# Fitting a nanobody to an acidic, loop-rich surface

How can a binder grip a surface where carboxylates lie beside exposed hydrophobic groups? Nonpolar side chains gain from being covered, but charged ones pay for losing water unless they find a partner. This is the problem posed by our site on a CoA-binding domain-containing protein from an unclassified Marinobacterium.

Target sequence: MLDKILNAFRNSKWRGSSFIIVGIDFVEHQLAQALLERGGKIIAFIDDEPWSHKTEMLGAPLRYPSEIEALAQRHDVQAVVTFNQRAELLPDECIQQLSSMNIPTVQMDPNLSLEEQLNTISSTLASYEQK

Starting nanobody: QVQLVESGGGLVQAGGSLRLSCAASGRTSGIFAMAWFRQAPGKEREFVAAVIKYALPGYADSVKGRFTISRDNAKNTVFLQMNSLKPEDTAVYYCAARVRITTGSDYTYEKYWGQGTQVTVSS

Numbering runs sequentially along each chain and follows no antibody scheme. Nothing here is measured in a laboratory: every structure and every effect is a computed prediction.

The target's acidic residues include Asp25, Glu28, Asp47, Asp48 and Glu49, while Ile24, Phe26, Pro50, Trp51 and Met57 offer nonpolar surface. Each variant is built on, and compared with, the best design so far, which we call the reference.

## 1. Phe32→Leu, Ala35→Ile and Ala55→Val

In the binder's CDR1, Phe32 rests on target Ile24 and Asp25, and Ala35 on target Trp51. Ala55, in CDR2, meets target Met57. For this variant, the interface is predicted to bind far worse, and the starting design remains the reference.

No reliable bound arrangement emerges, so there are no new contacts to read. Branched side chains may crowd spaces that suit alanine, but the three effects cannot be separated here.

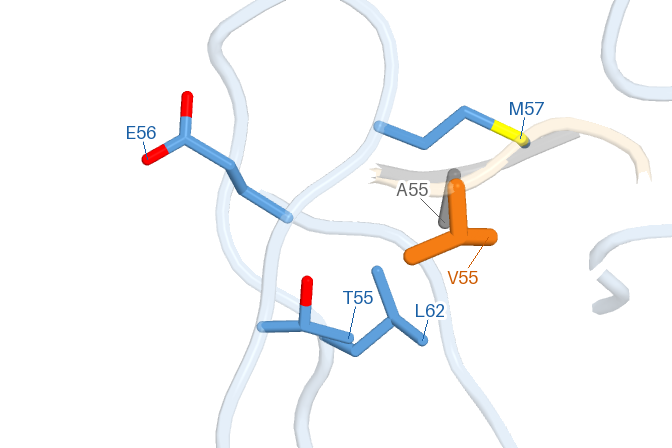
Ala55→Val, with the old side chain in gray, the new one in orange, and target Thr55, Glu56, Met57 and Leu62 in blue. In every panel, a dashed line is a polar contact in that particular model; the text goes by what most predictions agree on, which may be fewer bonds.

## 2. Tyr54→Lys

Tyr54 in CDR2 lies against target Asp25, Phe26, His29 and Met57. With lysine there, the computed result is a large loss of binding, and the change is dropped.

Lysine keeps only His29, although binder Ile52 now reaches target Ile24. A thin, flexible chain probably cannot replace the ring's broad face, even with a charge that complements the site.

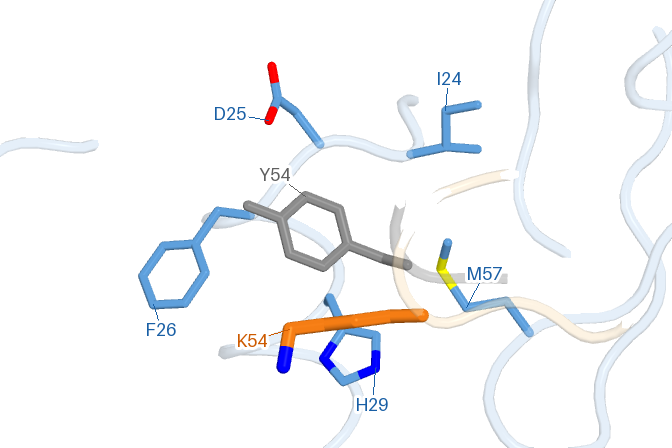
Tyr54→Lys beside target Ile24, Asp25, Phe26, His29 and Met57.

## 3. Ala55→His

This change puts a polar ring where binder Ala55 touches target Met57. The variant is expected to bind about as tightly as the reference and is not kept.

Histidine hydrogen-bonds to target Thr55 and the backbone of Ile24, and also touches Glu56, Met57 and Leu62. These added contacts bring no evident benefit, perhaps because stripping water from the ring costs what they return.

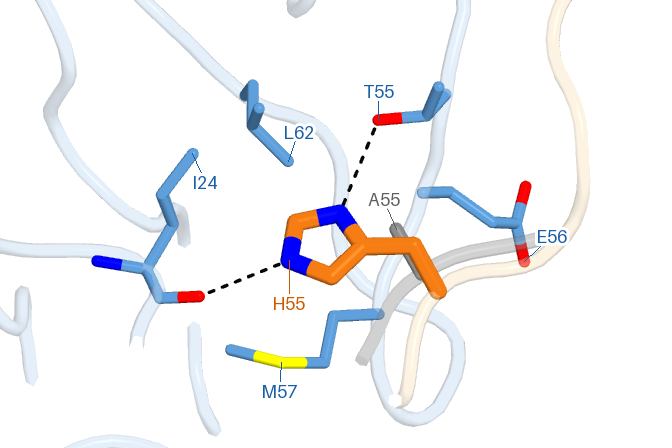
Ala55→His among target Ile24, Thr55, Glu56, Met57 and Leu62.

## 4. Gly58→Ala

Gly58 in CDR2 only grazes target Lys54 and Thr55. Relative to the reference, alanine strengthens the predicted association, and this variant becomes the new reference.

Ala58 settles against Thr55, while binder Ala55 loses contact with target Met57. The methyl group plausibly fills a small gap, and it may also restrain a backbone that glycine leaves flexible.

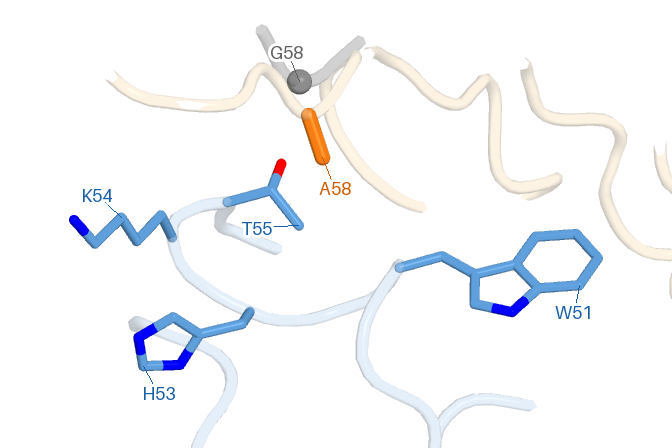
Gly58→Ala near target Trp51, His53, Lys54 and Thr55.

## 5. Leu56→Glu

Binder Leu56, in CDR2, leans on target Glu56, and its backbone hydrogen-bonds to that residue's backbone and to target Thr55. Glutamate makes the modelled binder neither tighter nor looser, so leucine stays.

All these contacts survive, though binder Ala33 parts from target Trp51. The position seems to work mainly through its backbone, which would explain why it tolerates an acid beside an acid.

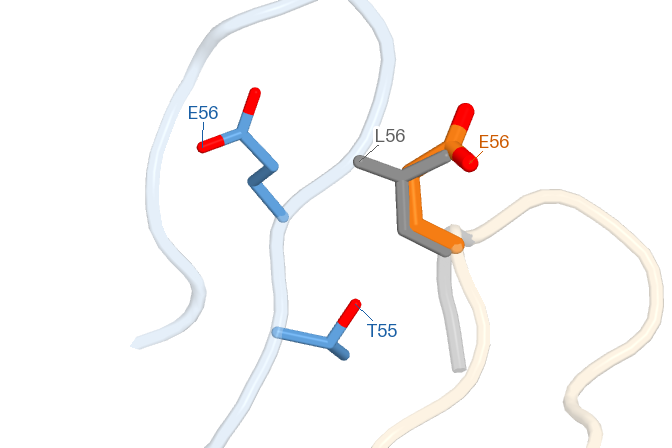
Binder Leu56→Glu alongside target Thr55 and Glu56.

## 6. Ser105→Asn, Tyr107→Arg and Lys111→Arg

All three positions are in CDR3. The backbone of Ser105 hydrogen-bonds to target Gln85, Tyr107 lies against target Asp25, Gln85 and Arg86, and Lys111 forms a salt bridge with target Glu49. Predicted binding improves, and all three changes are carried forward.

Asn105 now hydrogen-bonds to target Asn111, Arg107 rests on target Val27 and Pro110, and binder Arg111 keeps the Glu49 bridge. Elsewhere, framework Phe37 moves from target Trp51 to Pro50, which binder Phe47 also reaches. Binder Ile52 picks up Trp51, and binder Asp61 loses its salt bridge with target Lys54. Extra positive charge may suit this acidic surface, but no single change can take the credit.

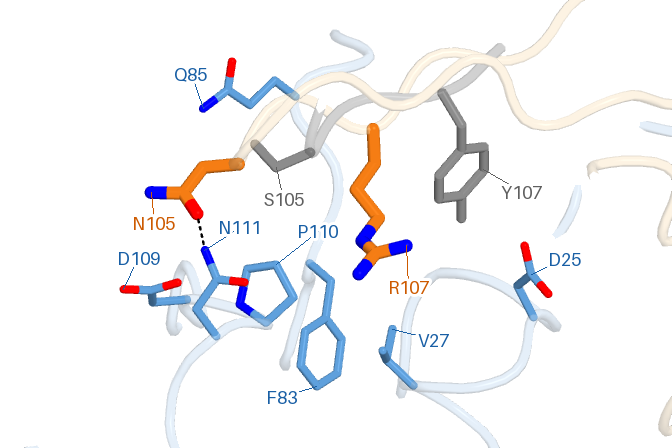
Tyr107→Arg and Ser105→Asn with target residues including Asp25, Val27, Gln85, Pro110 and Asn111.

## 7. Phe32→Leu

Binder Phe32, still on target Ile24 and Asp25, is now changed alone. The resulting interface is predicted to bind better, and Leu32 joins the reference.

Leucine touches the same residues, while binder Arg100 loses some packing against Asp25. The contacts do not explain the gain, though a smaller side chain may fit more easily. The loss in variant 1 now looks more likely to involve Ala35→Ile, Ala55→Val or the combination.

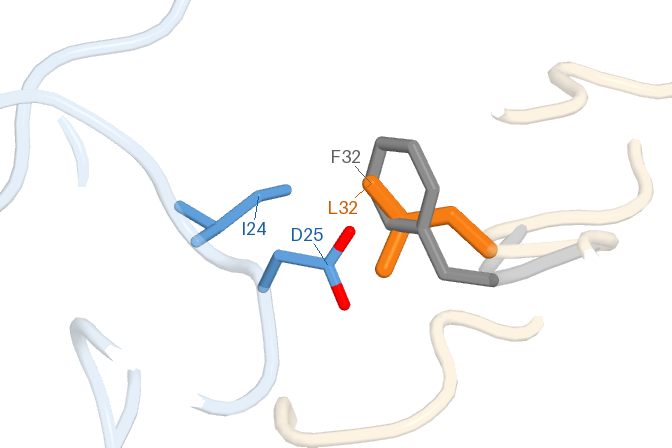
Phe32→Leu next to target Ile24 and Asp25.

## 8. Ala50→Ser

Ala50 in CDR2 sits against target Trp51. Adding a hydroxyl gives a loss in computed binding, so alanine is retained.

Serine hardly reaches the indole, and its neighbours rearrange. Binder Ala35 and Phe37 move onto Trp51, Ile52 shifts from it to target Ser52, and Phe37 and Phe47 leave target Pro50. A polar group probably disturbs this nonpolar enclosure.

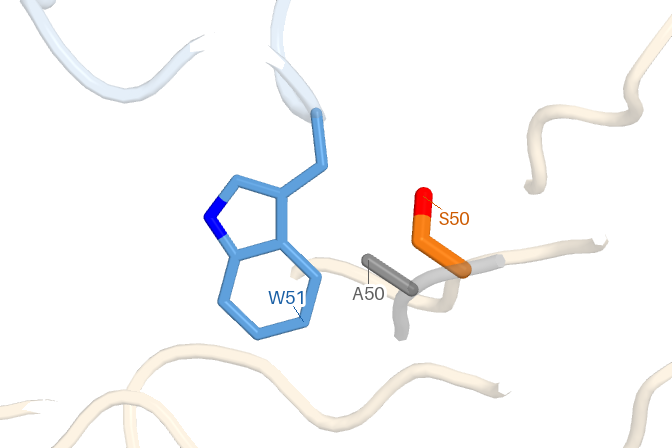
Ala50→Ser beside target Trp51.

## 9. Ala58→Ser

In the current reference, binder Ala58 touches target Trp51, Lys54 and Thr55. The serine variant is expected to bind less tightly and is set aside.

Serine keeps Thr55 and hydrogen-bonds to the Trp51 backbone, but binder Phe37 and Phe47 again lose target Pro50. Since alanine outperforms both glycine and serine, a small nonpolar group seems worth more here than an added hydrogen bond.

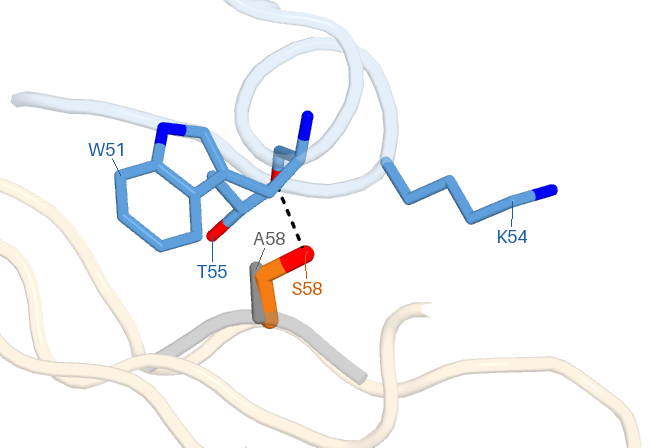
Ala58→Ser with target Trp51, Lys54 and Thr55.

## 10. Tyr109→Glu

Tyr109 in CDR3 hydrogen-bonds to target Asp25. Relative to the reference, glutamate greatly weakens the predicted association, and tyrosine stays.

Glu109 forms a salt bridge with target Arg86, but gives up the Asp25 bond and lies close to target Asp48. Framework packing on target Pro50 also disappears. One favorable ion pair probably cannot pay for a lost donor and a carboxylate placed among acids.

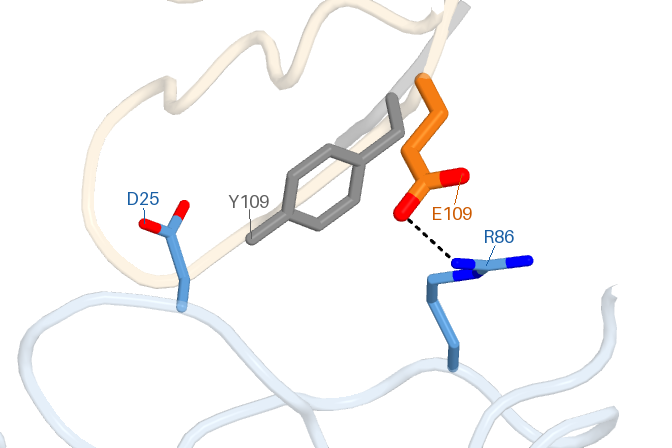
Tyr109→Glu with target Asp25 and Arg86.

## 11. Pro57→Leu

Pro57 in CDR2 makes only glancing contact with target Lys54 and Thr55. Leucine is predicted to make the nanobody a far looser binder and is discarded.

The variant cannot be placed on the target with confidence. Proline's ring restricts the backbone, so it may serve to hold binder Leu56 and Ala58 in position.

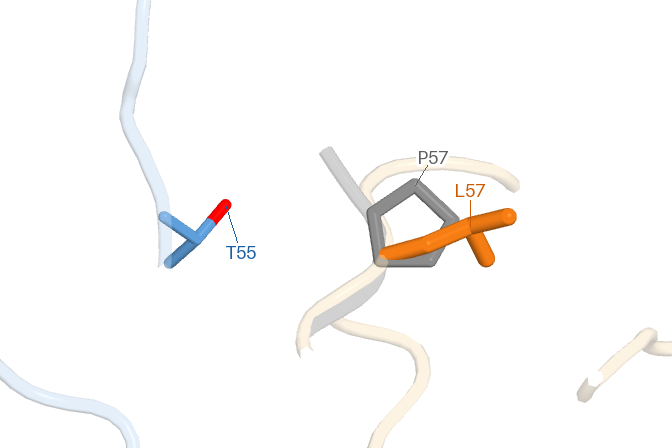
Pro57→Leu near target Thr55, with the variant laid onto the earlier design's pose.

## 12. Pro57→Lys

The same proline, at the edge of target Lys54 and Thr55, now becomes lysine. Modelled binding suffers badly, and the reference stands.

The nanobody adopts a different pose, in which Lys57 has no consistent target partner. Similar losses with a nonpolar and a charged replacement suggest that proline's backbone geometry is what matters.

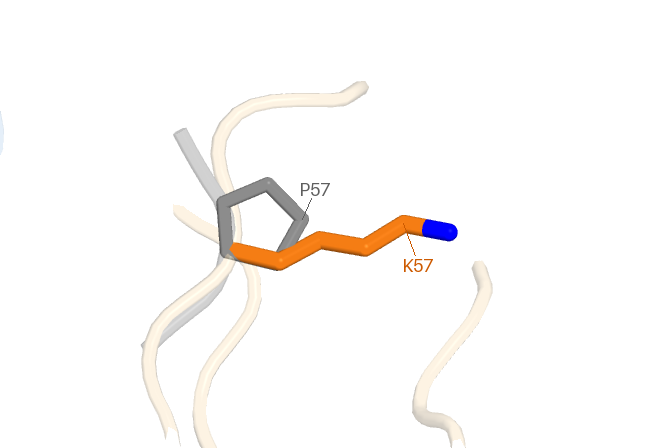
Pro57→Lys, with the old binder laid onto the new pose and no target residue close enough to draw.

## 13. Ile52→Val, Leu56→Ile and Arg100→Val

In CDR2, Ile52 touches target Trp51, and the Leu56 backbone bonds to target Thr55 and Glu56. Arg100 in CDR3 forms a salt bridge with target Asp25. This variant's interface is predicted to bind far worse, and none of the changes is kept.

Val52 and Ile56 preserve their predecessors' contacts, but Val100 scarcely reaches Asp25, and binder Tyr109 loses its hydrogen bond to that acid. Salt bridges gained elsewhere do not compensate. Depriving Asp25 of these partners is a plausible cause, although Arg100→Val is not tested alone.

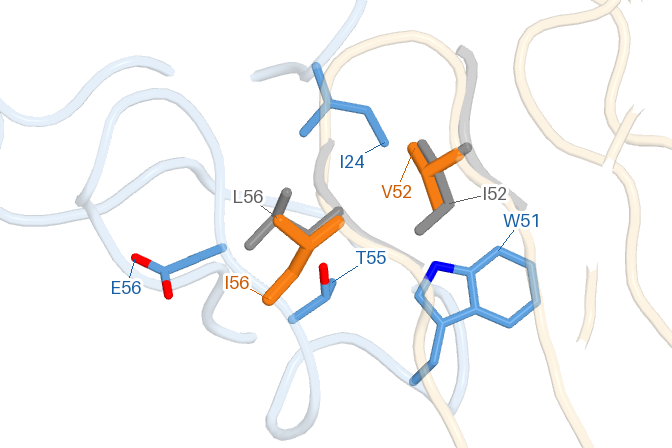
Leu56→Ile and Ile52→Val with target Ile24, Trp51, Thr55 and Glu56.

## 14. Arg107→Val

In the current reference, binder Arg107 forms salt bridges with target Asp25 and Glu28. With valine, computed binding is roughly at parity with the reference, so arginine remains.

Val107 rests on target Gln85, and binder Arg98 gains a salt bridge with target Asp48. These contacts may offset the loss, or the original bridges may contribute little. Either way, a positive charge appears dispensable here.

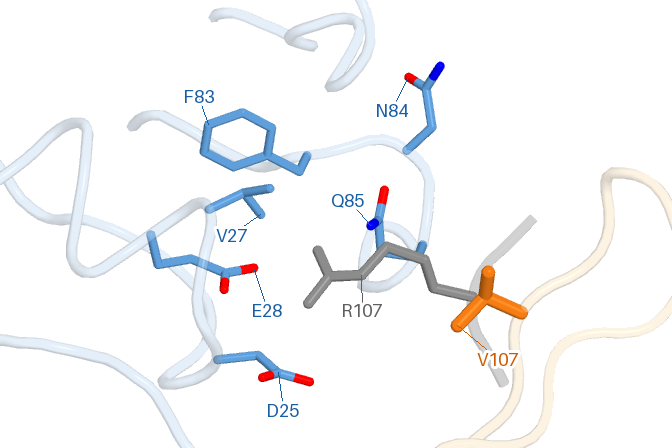
Arg107→Val with target residues including Asp25, Val27, Glu28 and Gln85.

## 15. Tyr54→Ile, Arg98→Lys and Tyr109→Asp

Binder Tyr54 covers target Asp25, Phe26 and His29. In CDR3, Arg98 pairs with target Asp47 and Glu49 despite the nearby positive charge of target Arg86, and Tyr109 hydrogen-bonds to Asp25. The variant is expected to bind far less tightly and is rejected.

It yields no dependable pose to interpret. The loss agrees with those seen on removing either tyrosine, but the effect of Arg98→Lys remains unknown.

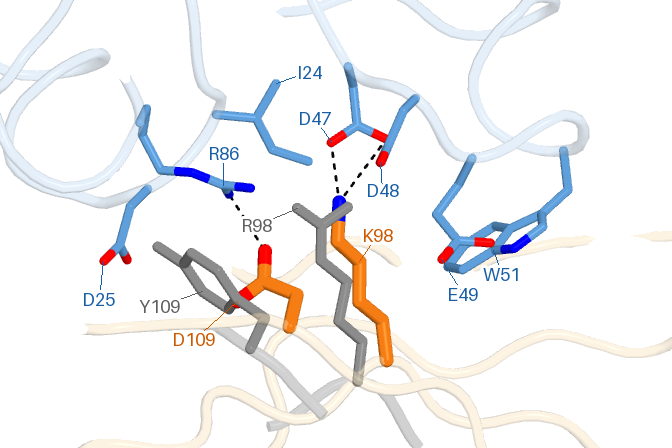
Arg98→Lys and Tyr109→Asp with target residues including Asp25, Asp47, Asp48, Glu49 and Arg86.

## What the target wants

The best design is variant 7, which carries Phe32→Leu, Gly58→Ala, Ser105→Asn, Tyr107→Arg and Lys111→Arg. Its interface is modelled with confidence, and it is predicted to bind far better than the start.

Final nanobody: QVQLVESGGGLVQAGGSLRLSCAASGRTSGILAMAWFRQAPGKEREFVAAVIKYALPAYADSVKGRFTISRDNAKNTVFLQMNSLKPEDTAVYYCAARVRITTGNDRTYERYWGQGTQVTVSS

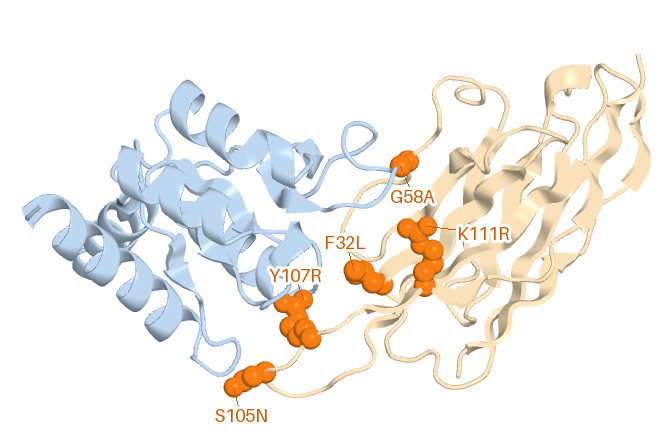
The whole final complex, with the target pale blue, the binder pale orange and side chains that differ from the start as orange spheres.

Around target Pro50 and Trp51, the predictions favor a nonpolar enclosure built from binder Phe37, Phe47, Ile52 and alanines at 50 and 58, where serine is best avoided. Against target Ile24, they prefer leucine to phenylalanine at binder position 32. Along target Thr55 and Glu56, they favor backbone hydrogen bonds from binder position 56, with proline kept at 57.

Around target Asp25, they favor keeping binder Tyr54 for broad packing, Tyr109 as a hydrogen-bond donor and probably Arg100 as a counter-charge. Lysine at 54 and an acid at 109 should be avoided. Binder Arg98 and Arg111 pair with the target's Asp47 and Glu49 patch, though Asn105, Arg107 and Arg111 are supported only as a group.

Binder positions 55, 56 and 107 each tolerate a very different side chain. On this surface, predicted binding appears to depend more on close fit and loop shape than on adding polar contacts.